User: Which surface of this Vibrio lipoprotein does the 82-residue minibinder cover?

Target: MKKIIALTFVTLALAGCGQKEVKKVETPKVKSPICDSTANMPGGWQATEVTPDIHQALKLVMSHMDTSSKLAGIVSVHSQVVNGINYAIEYRLSDNTVWHVIVYRSLKGEYAISQPPQPGPICQ

Starting binder: SPEQEAEDEEEARRMAERGREFQEELRELFEELRRLKRARDSGEGSPEEVAESERRLRRHKEKFQAYHRRFIAFMEEVRARQ

The predicted pose of the binder on its target:
Amino acid sequence: MKKIIALTFVTLALAGCGQKEVKKVETPKVKSPICDSTANMPGGWQATEVTPDIHQALKLVMSHMDTSSKLAGIVSVHSQVVNGINYAIEYRLSDNTVWHVIVYRSLKGEYAISQPPQPGPICQ
Amino acid sequence: SPEQEAEDEEEARRMAERGREFQEELRELFEELRRLKRARDSGEGSPEEVAESERRLRRHKEKFQAYHRRFIAFMEEVRARQ
Repeated sequence: MKKIIALTFVTLALAGCGQKEVKKVETPKVKSPICDSTANMPGGWQATEVTPDIHQALKLVMSHMDTSSKLAGIVSVHSQVVNGINYAIEYRLSDNTVWHVIVYRSLKGEYAISQPPQPGPICQ
Repeated sequence: SPEQEAEDEEEARRMAERGREFQEELRELFEELRRLKRARDSGEGSPEEVAESERRLRRHKEKFQAYHRRFIAFMEEVRARQ
């Protein structure tokens, strides 16, 4: 994952208490490449159809989520050609929350999460 | 087969190179459109030049989308041979 600079911002300036779980992942402070309409089409993201790849990617994602909620729907998919393909997936869980994630797929169909699931739509 | 894998890797390299060319072409079209809009807004350009540049950008985005679909299809062919 070295090439993916995708960490949630976690404020650890406080050594004190009171910081609960990371439930308030800030809405992206990093400009989302697929939502910045003022830049040249950053990274070559394109809207794409839901394919078996997307279902495989979400199977991996759900196995990494610490939740009892189940996948309820797919809101949007964008893809970006790299050496393989990145999928940016916006999805809904059975508790009606919306999340987004980036999953890498190699040419041979090996999947890896390159940006962990984050709450909220991919575009603010 | 090792020969097929080498062919697939070479094809992936060619498609990735074409993808970089698409991205550079898109960047150039975007810069041109911004230049034409500035000229129009300062009274030195024409709305027709802006509209034509917008049409070129739209056509290029459509070609880029078709390229993405071909790349996805290629990846599926590679997976099917595994």

Reply: Its two helices lie across several target strands and adjoining loops, including a stretch from A39 to Q46, hydrophobic V81, I85 and L107, and charged R105. All structures and binding outcomes here come from computation, with nothing measured.

User: What do R to H at position 27 and Q to R at position 65 do to the binder?

Reply: They are predicted to be tolerated, so the start remains the running best. Position 27 makes no lasting contact either way. Binder R65 gives up glutamine's hydrogen bond to target Q46, suggesting that bond is dispensable.

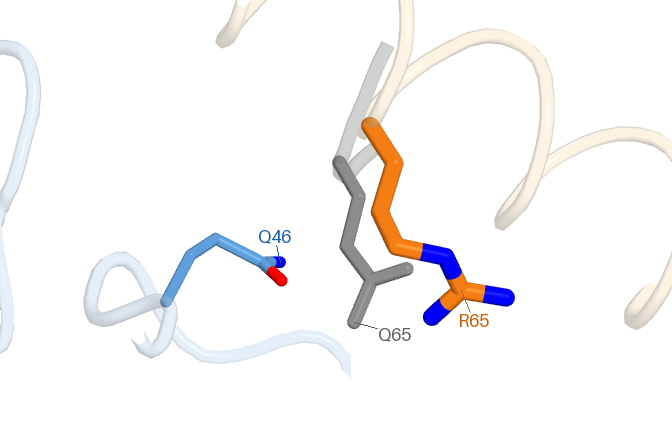
Q to R at position 65 beside target Q46, with the old side chain gray, the new one orange and the target blue. In every panel, a dashed line is a polar contact in that particular model; the discussion ignores those that don't recur across predictions.

User: How about F to L at position 71 with M to Y at position 75?

Reply: This variant is predicted to be damaging. In the second helix, binder F71 rests on target V81 and G84, and M75 on I85, R105 and L107. The variant cannot be placed reliably, so a poorer hydrophobic fit is only an inference.

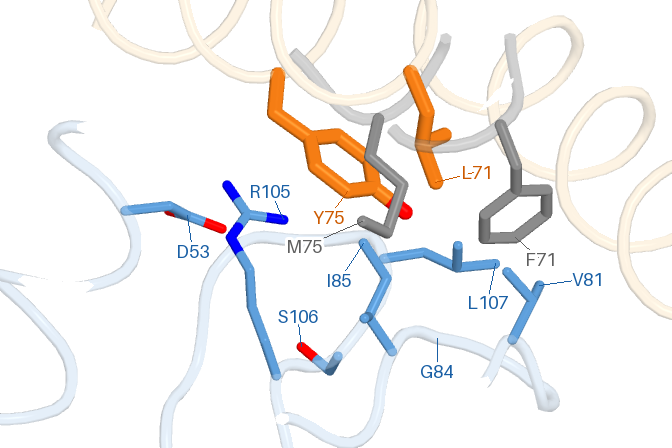
F to L at position 71 and M to Y at position 75, near target V81, I85 and R105.

User: And Q to M at position 23 with E to S at position 76?

Reply: The pair is predicted to be tolerated, without gain. Binder M23 sits closer against target G43 and G44. S76 loses the salt bridge to target R105 but also removes a negative charge near D53, effects that may cancel.

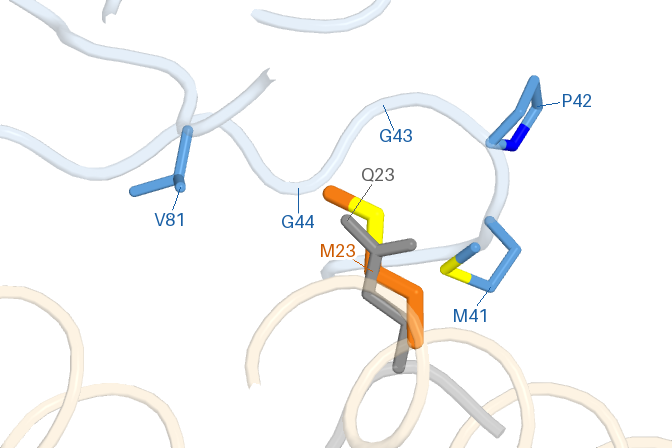
Q to M at position 23, near target G43 and G44.

User: What about H to R at position 68 with M to Y at position 75?

Reply: The prediction is damaging. Binder H68 hydrogen-bonds to target S79 and the G44 backbone, and no dependable pose shows what replaces that. Tyrosine at 75 recurs, making it a suspect, though it is not isolated.

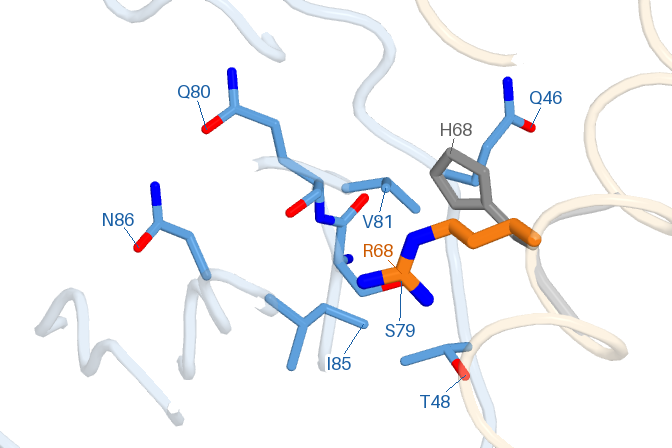
H to R at position 68, laid onto the earlier pose near target Q46 and S79.

User: Suppose we take R to P at position 34 and R to Y at position 79?

Reply: Together they are predicted to be damaging. Binder R34 has no regular partner, R79 lies near the like-charged target R105, and the new pose is uncertain. Contacts don't explain this, though proline could disrupt the first helix.

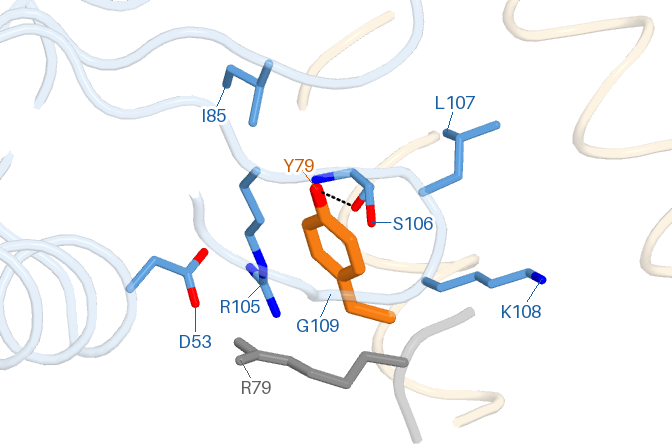
R to Y at position 79, near target D53 and R105.

User: What happens with A to K at position 12 and M to K at position 75?

Reply: This is predicted to be damaging, with no trustworthy pose. Binder A12 and M75 both touch target L107. Lysines would bring charge to that greasy patch, and K75 might repel target R105.

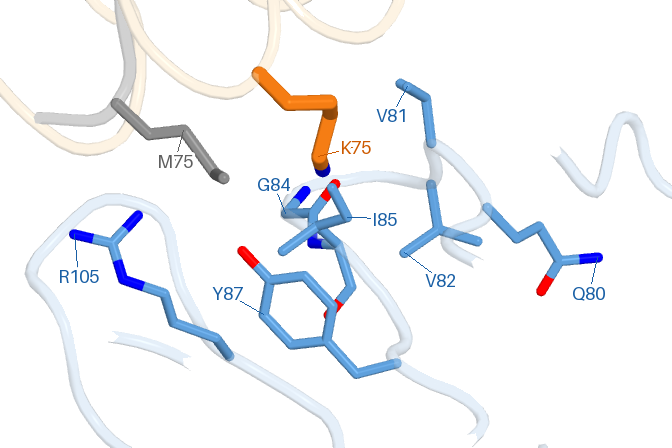
M to K at position 75, laid onto the earlier pose near target I85 and R105.

User: And L to Y at position 26 with R to L at position 79?

Reply: These are predicted to be tolerated, leaving the start ahead by default. Binder Y26 keeps target M41 and adds hydrogen bonds to the A39 and N40 backbone, while L79 removes a charge near R105. Possibly offsetting this, binder M75 loses its backbone hydrogen bond to R105.

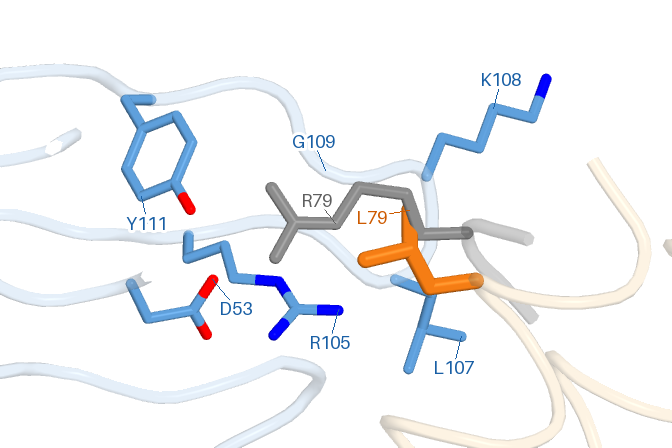
R to L at position 79, near target R105 and K108.

User: What of A to G at position 12 with H to R at position 68?

Reply: The variant is predicted to be strongly advantageous and becomes the running best. Binder R68 hydrogen-bonds to target Q46 and S79. G12 only grazes the target, perhaps letting the helices settle, as binder A16 reaches target N83, and F74 and V78 reach L107. Neither mutation earns sole credit, but the earlier loss with R68 now points more toward Y75.

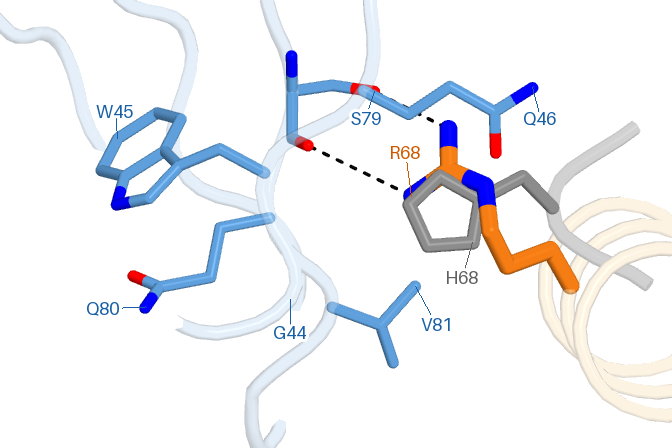
H to R at position 68, near target Q46 and S79.

User: From there, what about Q to T at position 23 and M to F at position 75?

Reply: They are predicted to be severely damaging, and the pose becomes unreliable. Binder Q23 hydrogen-bonds to the target's G43 backbone, which threonine may not reach. A rigid ring may also fit between target I85, R105 and L107 less well than flexible methionine.

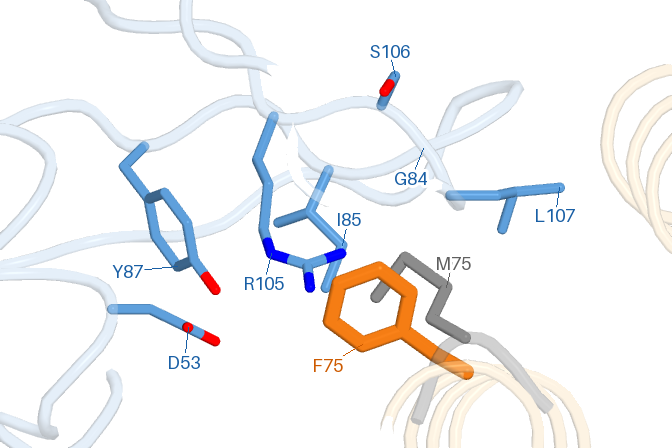
M to F at position 75, near target I85, R105 and L107.

User: And Q to I at position 23 with R to N at position 68?

Reply: Damaging is the prediction here. Binder I23 touches target G44, but its side chain cannot hydrogen-bond to G43. The shorter N68 keeps the bond to target Q46 and loses S79. Either loss could contribute.

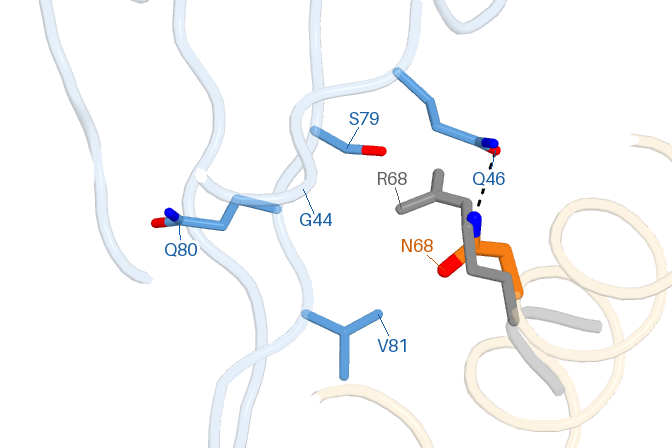
R to N at position 68, near target Q46 and S79.

User: How do R to S at position 13 and E to G at position 76 fare?

Reply: They are predicted to be damaging. Position 13 brushes target N83 either way. Binder G76 loses the salt bridge to target R105, and M75 its backbone bond there. Since serine at 76 is tolerated in an earlier variant, glycine's tendency to loosen helices may matter more than the charge.

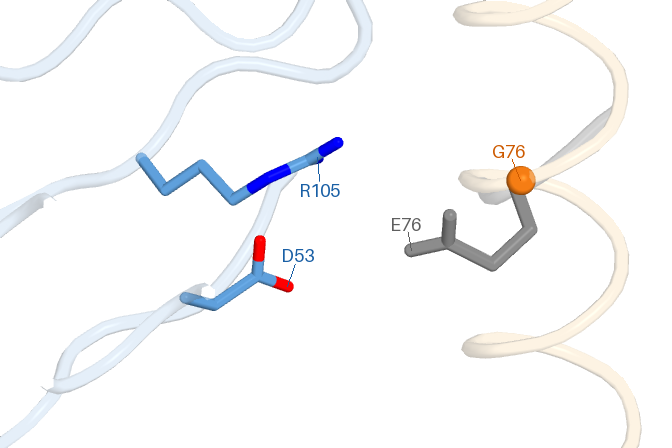
E to G at position 76, near target D53 and R105.

User: What about G to A at position 19 with Q to D at position 23?

Reply: This pair is predicted to be advantageous and is carried forward as the running best. Binder A19 supplies a methyl against target V81, where glycine has no steady contact. D23 hydrogen-bonds to the backbone of G44 as well as G43, plausibly because its carboxylate suits the loop's amide groups.

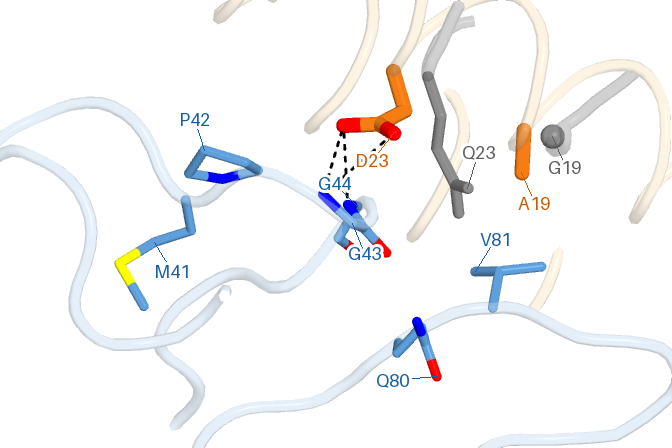
G to A at position 19 and Q to D at position 23, near target G43, G44 and V81.

User: And G to L at position 12 with F to L at position 71?

Reply: The predicted effect is heavily damaging. Binder L12 presses against target L107, L71 keeps V81 but loses G84, and the binder shifts, separating its A16 from target V82. Added bulk at 12 and a missing ring at 71 could both spoil the seating.

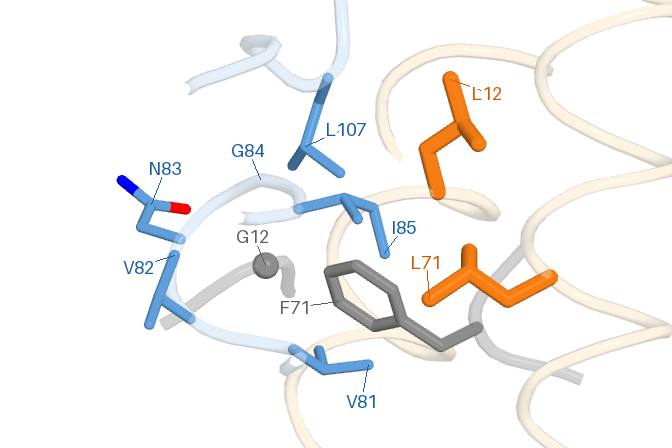
G to L at position 12 and F to L at position 71, near target V81, G84 and L107.

User: What do Y to F at position 67 and I to F at position 72 give?

Reply: They are predicted to be advantageous, making this the running best. Binder F67 meets target V81, which tyrosine no longer holds by this stage, and F72 lies against I85, which isoleucine only skims. Both rings probably bury more hydrophobic surface. Binder R68 also gains a hydrogen bond to target T48.

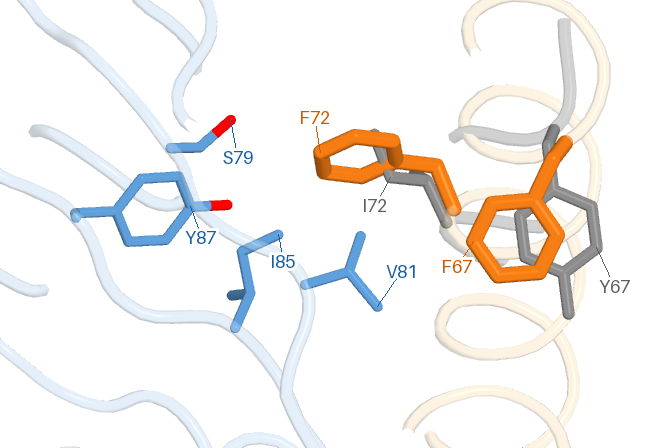
Y to F at position 67 and I to F at position 72, near target V81 and I85.

User: How about L to K at position 26 and F to K at position 71?

Reply: That combination is predicted to be very damaging, with no credible placement. Binder L26 covers target M41, and F71 covers V81, G84 and L107. Burying charged lysines against these nonpolar surfaces is probably costly.

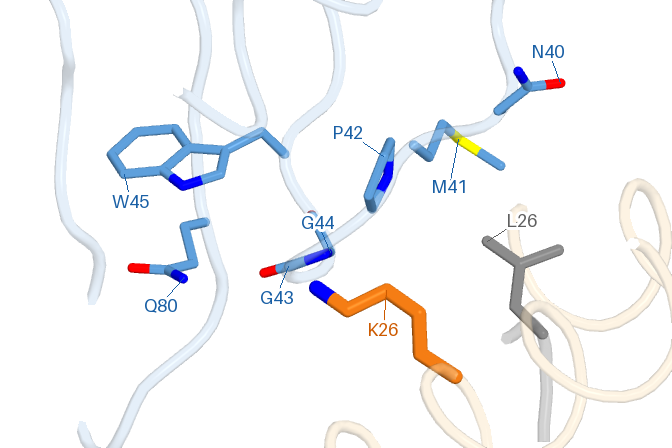
L to K at position 26, laid onto the earlier pose near target M41.

User: And R to S at position 68 with R to H at position 79?

Reply: These are predicted to be sharply damaging. Binder S68 bonds to target Q46 but apparently falls short of T48 and S79. H79 bonds to the target's K108 backbone, losing the salt bridge that arginine now makes with D53. Binder M75 and E76 also lose their bonds to target R105.

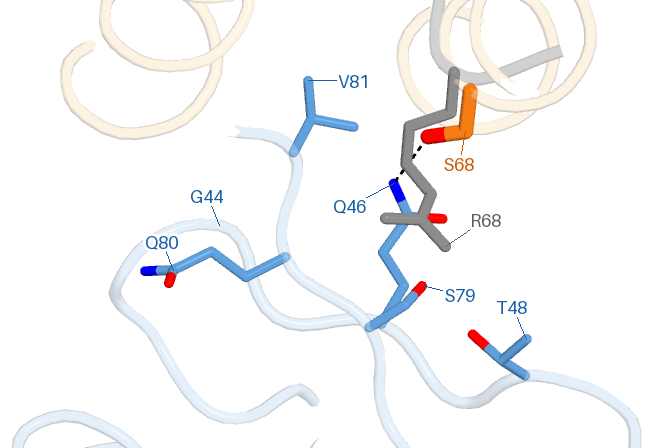
R to S at position 68, near target Q46, T48 and S79.

User: What about V to T at position 78 and Q to F at position 82?

Reply: The variant is predicted to be damaging. Binder T78 retains target L107 but loses K108, while F82 touches K108 as glutamine does. Binder F71 also leaves L107, so a more polar residue at 78 may weaken that hydrophobic cluster.

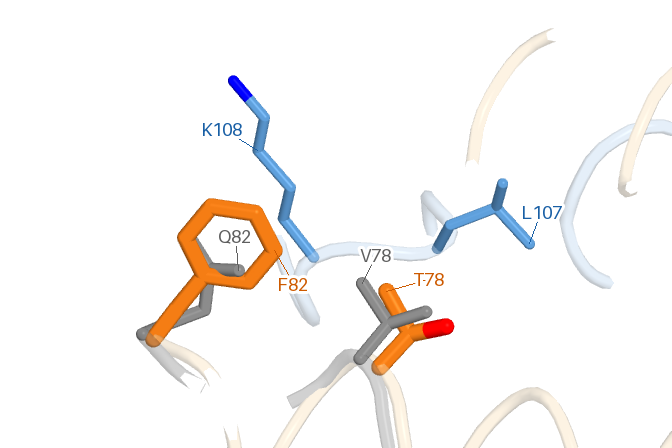
V to T at position 78 and Q to F at position 82, near target L107 and K108.

User: And E to A at position 24 with F to Y at position 30?

Reply: They are predicted to be tolerated, and the running best stands. Position 24 stays clear of the target. Binder Y30 trades phenylalanine's contact with target N40 for a faint one with T38, suggesting this edge matters little.

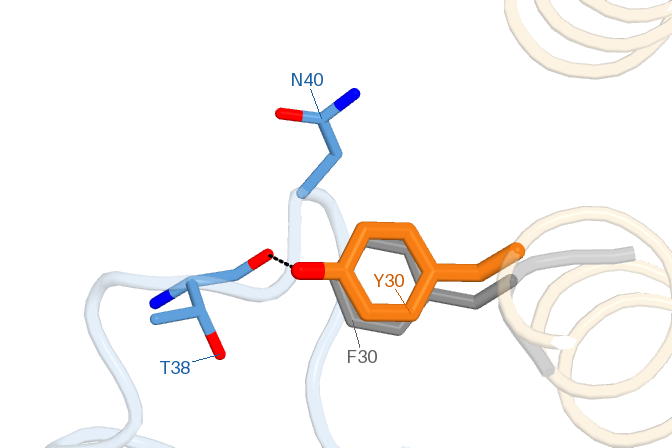
F to Y at position 30, near target T38 and N40.

User: Which design is best overall?

Reply: The one carrying G12, A19, D23, F67, R68 and F72, with a confidently modelled interface and far better predicted binding than the start: SPEQEAEDEEEGRRMAERAREFDEELRELFEELRRLKRARDSGEGSPEEVAESERRLRRHKEKFQAFRRRFFAFMEEVRARQ

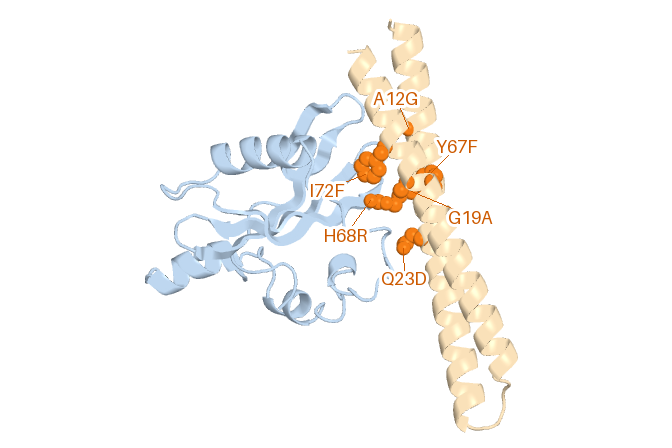
The final complex, with the target pale blue, the binder pale orange and side chains that differ from the start as orange spheres.

User: So what does this target want from a binder?

Reply: The predictions favor hydrophobic cover for target V81, I85 and L107, from phenylalanines at binder positions 67, 71, 72 and 74, flexible M75, V78 and small A19. They favor a long arginine at 68 reaching target T48 and S79, aspartate at 23 for the G43 and G44 backbone, and leucine or tyrosine at 26 against M41. Position 12 does best tiny.

They disfavor rings or lysine at 75, leucine or lysine at 71, bulk at 12, short side chains at 68, and proline at 34 or glycine at 76 within the helices. Because every variant pairs two mutations, each single-position preference remains an inference.